# Nanobody mutations at a charged surface of GFA

A protein surface that mixes charged groups, nonpolar side chains and exposed backbone poses a double problem: a binder must cover the nonpolar parts while compensating the polar groups it removes from water. The site considered here, on the glutathione-dependent formaldehyde-activating protein (GFA) from Devosiaceae, is of this kind, with aspartates and arginines lying among leucines, histidines and a tryptophan.

Target sequence: MRQTHHGSCHCGAVSFEADVDLSAESRRCNCTYCAKTRYWKSFVGVDDIRLLAGAESLADYRAPDSLWPPDHIHHHFCKTCGVQLYSRGFLEQMGGWFYALNIAVLDGVSPQDFAKVPITYENGVQDKQMEPPEVTSYL

Starting nanobody: QVQLVESGGGLVQAGGSLRLSCAASGFTISTVWMYWYRQAPGKEREWVAAISSSGDKTEYADSVKGRFTISRDNAKNTVYLQMNSLKPEDTAVYYCYVFYYGGYWGQGTQVTVSA

All structures and binding outcomes described here are computed, not measured. Numbering is sequential along each chain and follows no antibody scheme. Each variant is compared with its parent, the best design up to that point.

## Phe99→Thr

Phe99→Thr, in the nanobody's CDR3, greatly underperforms the starting design in silico. The original ring rests against target Leu58, Ala59, Asp60 and His76, all in strands, whereas the variant cannot be placed reliably on GFA. Threonine is probably too small to cover this patch.

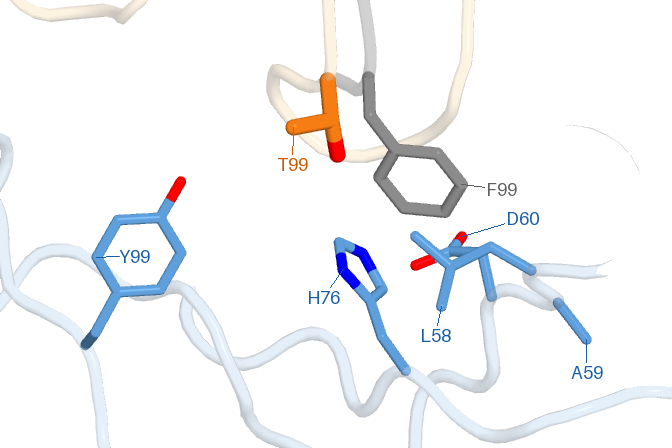
Phe99→Thr, with the old side chain in gray, the new one in orange, and target Leu58, Ala59, Asp60, His76 and Tyr99 in blue. In every panel, a dashed line is a polar contact in that particular model; the discussion ignores those that don't recur across predictions.

## Lys57→Gln

The CDR2 mutation Lys57→Gln also underperforms by a wide margin. Lys57 forms a salt bridge with target Asp19, although it lies near the like-charged target Arg2. Neutral glutamine gives no dependable model of the complex, suggesting that the attraction is worth more than relief from the repulsion.

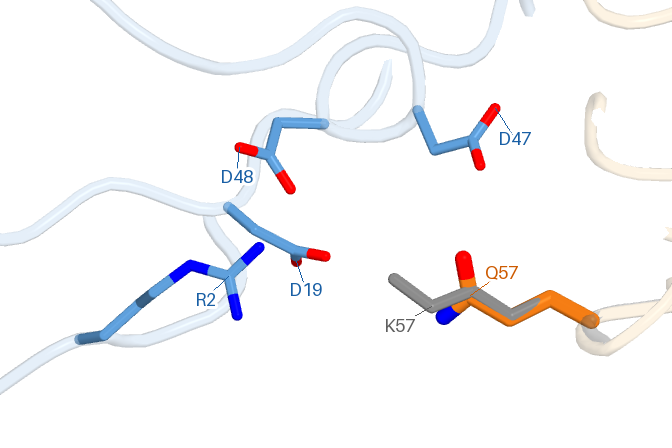
Lys57→Gln laid onto the parent's pose, with target Arg2, Asp19, Asp47 and Asp48.

## Phe99→Tyr

With Phe99→Tyr, the nanobody strongly underperforms its parent in silico. Tyrosine retains the ring that meets target Leu58, Ala59, Asp60 and His76, yet the binding mode becomes uncertain. The added hydroxyl may lack room or a hydrogen-bonding partner.

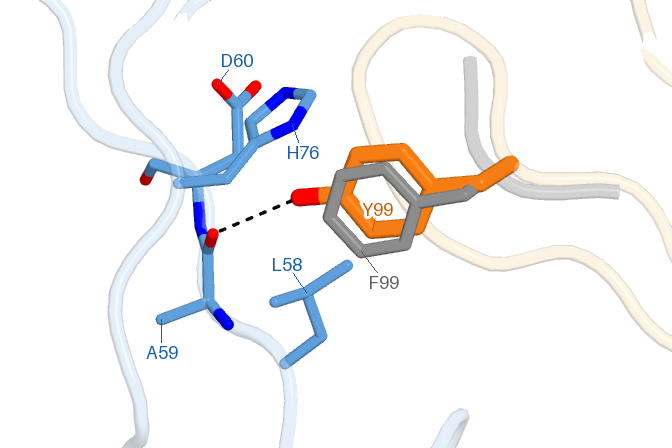
Phe99→Tyr beside target Leu58, Ala59, Asp60 and His76.

## Tyr35→Arg

In CDR1, Tyr35→Arg underperforms severely. The tyrosine lies against target Arg50 and Leu51 and hydrogen-bonds to the Leu51 backbone, while the variant has no well-defined placement. Arginine sacrifices the ring and would bring positive charge close to Arg50, either of which could contribute.

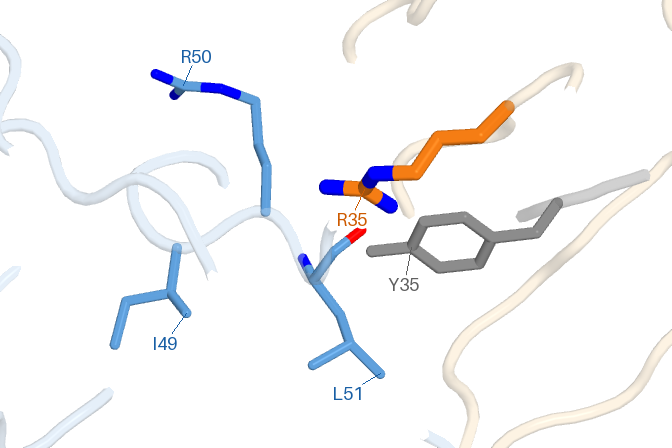
Tyr35→Arg with target Ile49, Arg50 and Leu51.

## Tyr97→Phe

The CDR3 variant Tyr97→Phe underperforms in silico. Tyr97 touches target Leu51 and Ala55, which phenylalanine should also be able to do, but the modelled complex becomes unreliable. These packing contacts alone do not explain why the hydroxyl matters.

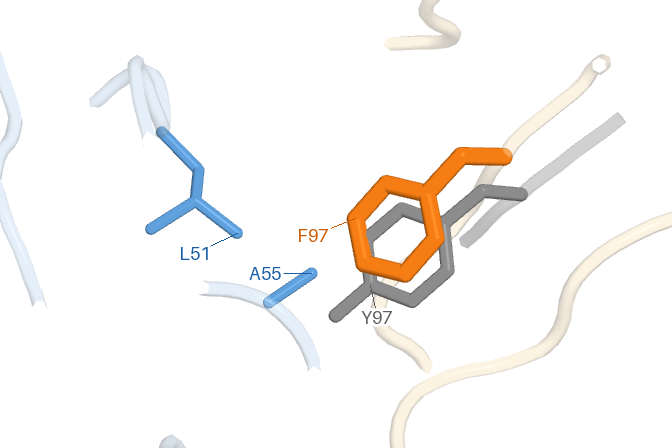
Tyr97→Phe beside target Leu51 and Ala55.

## Ser53→Arg

Ser53→Arg, in CDR2, underperforms heavily. Serine hydrogen-bonds to the target loop residue Asp47 through both its backbone and its hydroxyl. Although arginine offers a complementary charge, no convincing complex emerges, perhaps because its long side chain cannot fit where the loops approach so closely.

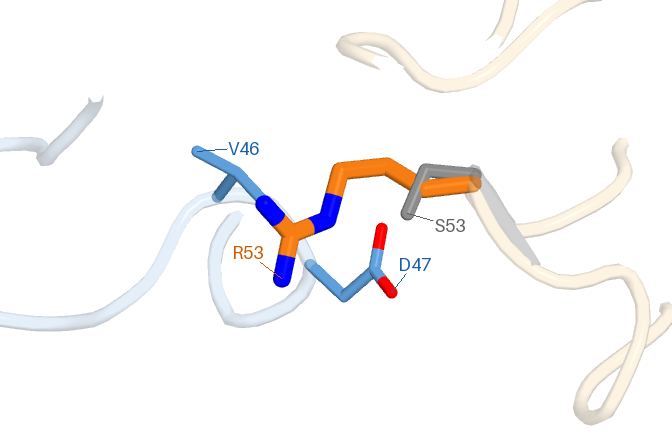
Ser53→Arg superimposed on the parent's pose, with target Val46 and Asp47.

## Thr31→Ile

The CDR1 mutation Thr31→Ile greatly outperforms the starting design in silico. Thr31 hydrogen-bonds to target Arg88 through its backbone and side chain and leans on target Trp97. Isoleucine keeps only the Trp97 contact, and Arg88 instead forms hydrogen bonds with the backbone of nanobody Phe99 and Tyr100. Nanobody Tyr101 loses its own contact with Trp97.

A larger nonpolar side chain plausibly suits the indole better, while CDR3 satisfies the arginine. Giving up hydrogen bonds can thus be favorable when their partner finds replacements. Ile31 is carried forward in the new parent.

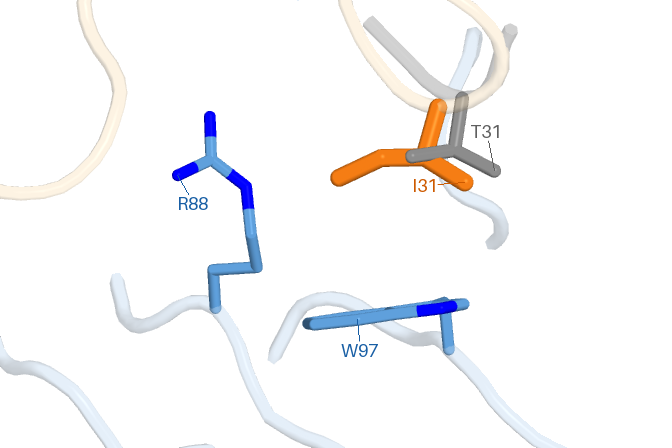
Thr31→Ile with target Arg88 and Trp97.

## Trp33→Leu

Against the Ile31 parent, Trp33→Leu in CDR1 underperforms by a large margin. Tryptophan packs against target Asp47 and Arg50 and hydrogen-bonds to the target backbone at Asp47 and Ile49. Leucine has neither the broad ring nor the indole NH, which may be why the variant finds no clear binding mode.

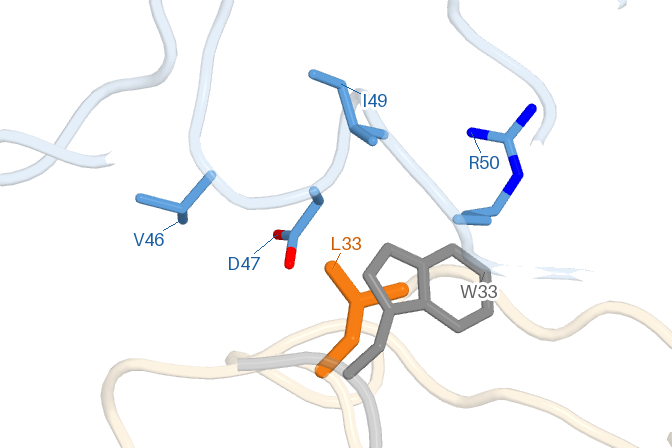
Trp33→Leu beside target Val46, Asp47, Ile49 and Arg50.

## Tyr97→Phe with Ile31

Repeated in the Ile31 parent, Tyr97→Phe strongly underperforms in silico. Here Tyr97 hydrogen-bonds to the backbone of target Ala55, in addition to touching Leu51 and Ala55. Phenylalanine retains only the packing against Ala55. The hydroxyl may help seat the ring, consistent with its removal being unfavorable in both backgrounds.

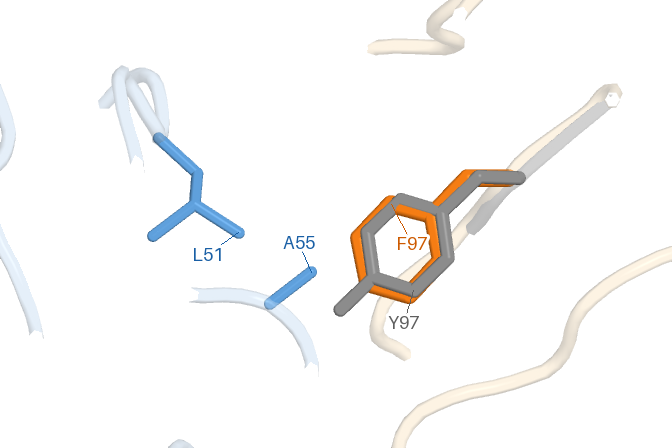
Tyr97→Phe in the Ile31 parent, with target Leu51 and Ala55.

## Ile31→Gly

The Ile31→Gly variant underperforms severely. Glycine removes the side chain that meets target Trp97, and the nanobody's position becomes uncertain. The order of isoleucine, then threonine, then glycine fits a preference for nonpolar bulk, although glycine may also loosen CDR1.

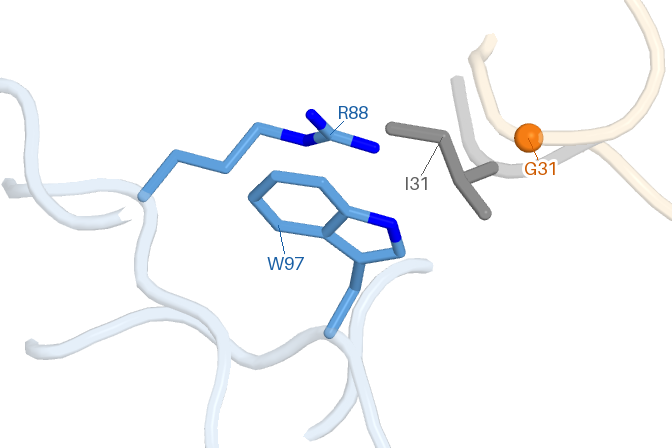
Ile31→Gly beside target Arg88 and Trp97.

## Ile29→Ser

Also in CDR1, Ile29→Ser greatly underperforms the parent in silico. Ile29 has no persistent contact with GFA, so interface contacts do not explain why the variant lacks a reliable placement. The isoleucine may support the loop from within the nanobody.

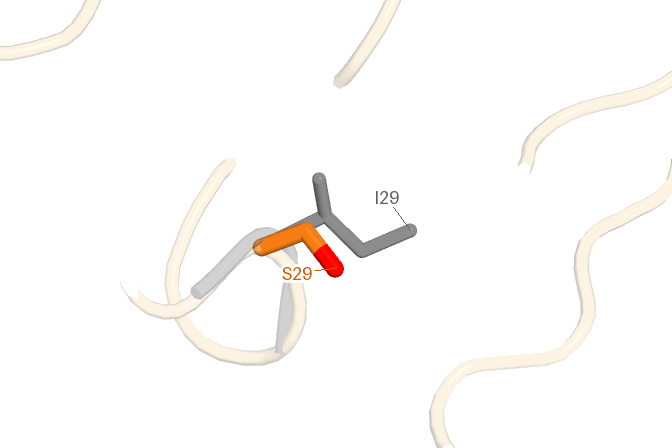
Ile29→Ser laid onto the parent's pose, with no target residue near enough to be drawn.

## Tyr101→Gly

Tyr101→Gly, in CDR3, underperforms heavily. The tyrosine hydrogen-bonds to target Asp71 and rests on His74, whereas glycine only grazes target Asp60, His74 and Arg88. Nanobody Tyr100 gains packing against Arg88, but Phe99 loses its backbone hydrogen bond to that residue. The cost probably combines lost side-chain contacts with a shift in the loop.

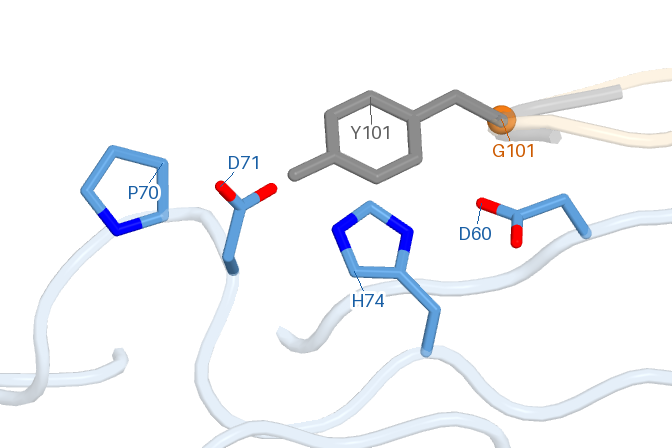
Tyr101→Gly with target Asp60, Pro70, Asp71 and His74.

## Gly102→Asn

At the next CDR3 position, Gly102→Asn underperforms by a wide margin in silico. Glycine merely brushes target Asp60, and asparagine makes no lasting contact. Elsewhere, nanobody Glu59 gains a salt bridge with target Arg50, and nanobody Tyr101 regains contact with target Trp97. However, the backbones of nanobody Phe99 and Tyr100 both release target Arg88. Glycine may permit a loop conformation whose hydrogen bonds outweigh those gains.

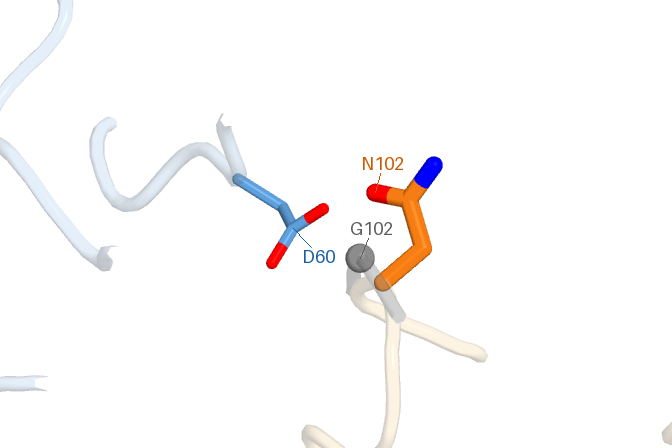
Gly102→Asn beside target Asp60.

## Phe99→Leu

The Phe99→Leu variant strongly underperforms. In the parent, Phe99 covers target Leu58, Ala59, Asp60 and His76 while its backbone bonds to Arg88; with leucine, no trustworthy complex is predicted. Together with the threonine and tyrosine results, this suggests that the patch needs a flat ring with no polar extension.

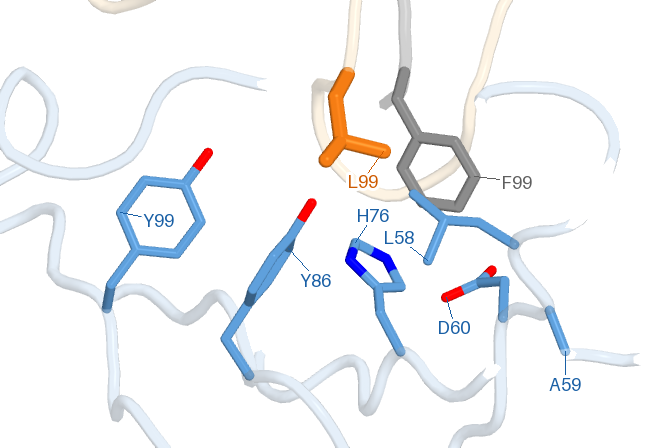
Phe99→Leu among target Leu58, Ala59, Asp60, His76, Tyr86 and Tyr99.

## Tyr100→Trp

In CDR3, Tyr100→Trp outperforms the parent in silico. Tyr100 engages target Arg88 through a backbone hydrogen bond. Tryptophan preserves that bond and adds packing against target Arg88 and Trp97, while nanobody Tyr101 gains packing against target Asp71. The larger ring probably spans the arginine and tryptophan better, and indoles generally pair well with cationic groups. Trp100 joins Ile31 in the parent.

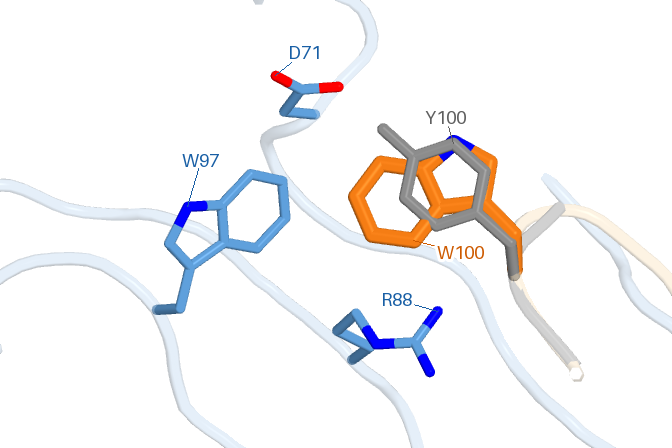
Tyr100→Trp with target Asp71, Arg88 and Trp97.

## Ser52→Thr

Ser52→Thr, in CDR2, greatly underperforms the Ile31/Trp100 parent. Both side chains touch target Asp47, but the variant loses the salt bridge between nanobody Lys57 and target Asp19. The extra methyl group may displace the loop, and the result agrees with Lys57→Gln in pointing to the value of that ion pair.

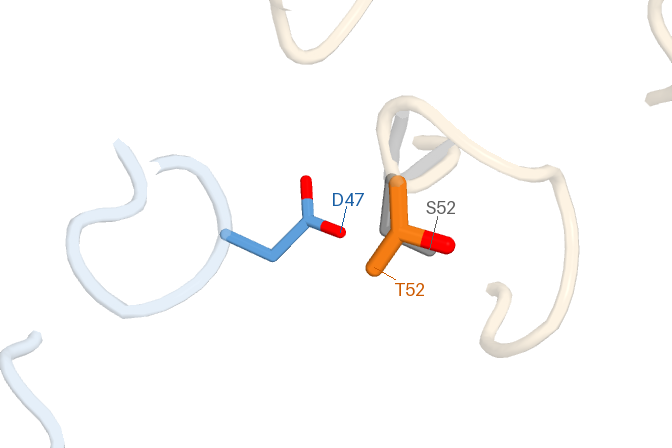
Ser52→Thr beside target Asp47.

## Tyr35→Glu

With Tyr35→Glu, the nanobody underperforms severely in silico. Glutamate could in principle pair with target Arg50, yet no settled interface replaces the tyrosine's packing against Arg50 and Leu51 or its bond to the Leu51 backbone. Since both charges fare poorly here, loss of the ring and its hydroxyl is the simpler explanation.

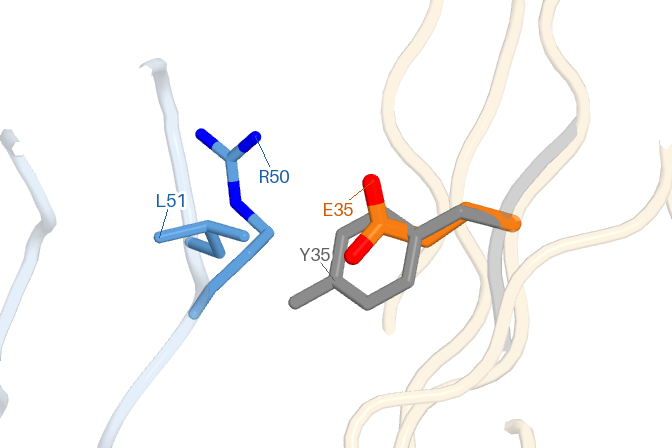
Tyr35→Glu superimposed on the parent's pose, with target Arg50 and Leu51.

## Ser53→Arg with Ile31/Trp100

In the Ile31/Trp100 parent, Ser53→Arg again underperforms heavily. Serine still hydrogen-bonds to target Asp47, and arginine again leaves the binding mode unresolved. The gains in CDR1 and CDR3 apparently cannot offset a disruption in CDR2.

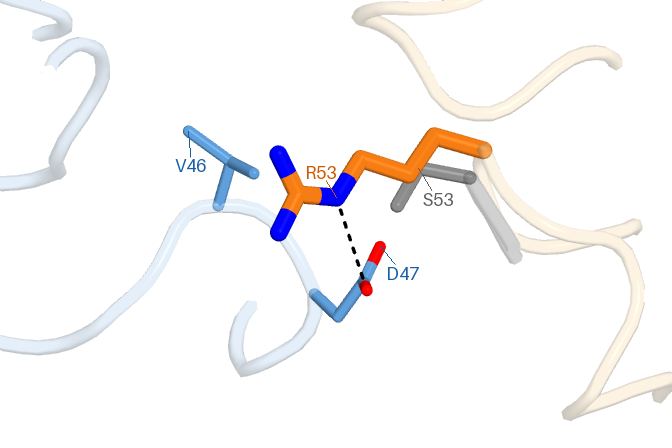
Ser53→Arg in the Ile31/Trp100 parent, with target Val46 and Asp47.

## Thr31→Ile/Tyr100→Trp and the preferences of the site

The best design overall is Thr31→Ile/Tyr100→Trp. It far outperforms the starting nanobody in silico, and its interface is predicted with confidence.

Final sequence: QVQLVESGGGLVQAGGSLRLSCAASGFTISIVWMYWYRQAPGKEREWVAAISSSGDKTEYADSVKGRFTISRDNAKNTVYLQMNSLKPEDTAVYYCYVFWYGGYWGQGTQVTVSA

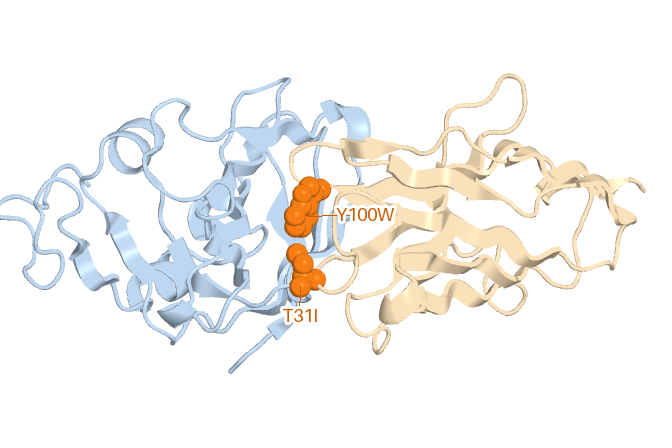
The final complex, with GFA in pale blue, the nanobody in pale orange, and its Ile31 and Trp100 side chains as orange spheres.

The predictions favor a binder that places nonpolar bulk against target Trp97, with isoleucine at position 31 and tryptophan at 100, while the backbone at 99 and 100 hydrogen-bonds to target Arg88. Aromatic residues carry much of the remaining interface. Nanobody Trp33 and Tyr35 combine packing with hydrogen bonds to the target backbone between Asp47 and Leu51. Phenylalanine is preferred at 99 for the patch around target Leu58 and His76, as are tyrosines at 97, beside target Leu51 and Ala55, and at 101, beside target Asp71 and His74. In CDR2, the models favor small serines at 52 and 53 against target Asp47, and lysine at 57 opposite target Asp19.

The predictions disfavor shrinking these aromatic residues, adding a hydroxyl at 99 or removing one at 97, placing either charge at 35, enlarging the CDR2 serines, and neutralizing position 57. They also favor keeping nanobody Ile29 and Gly102, which make little or no contact with GFA but may hold the loops in shape.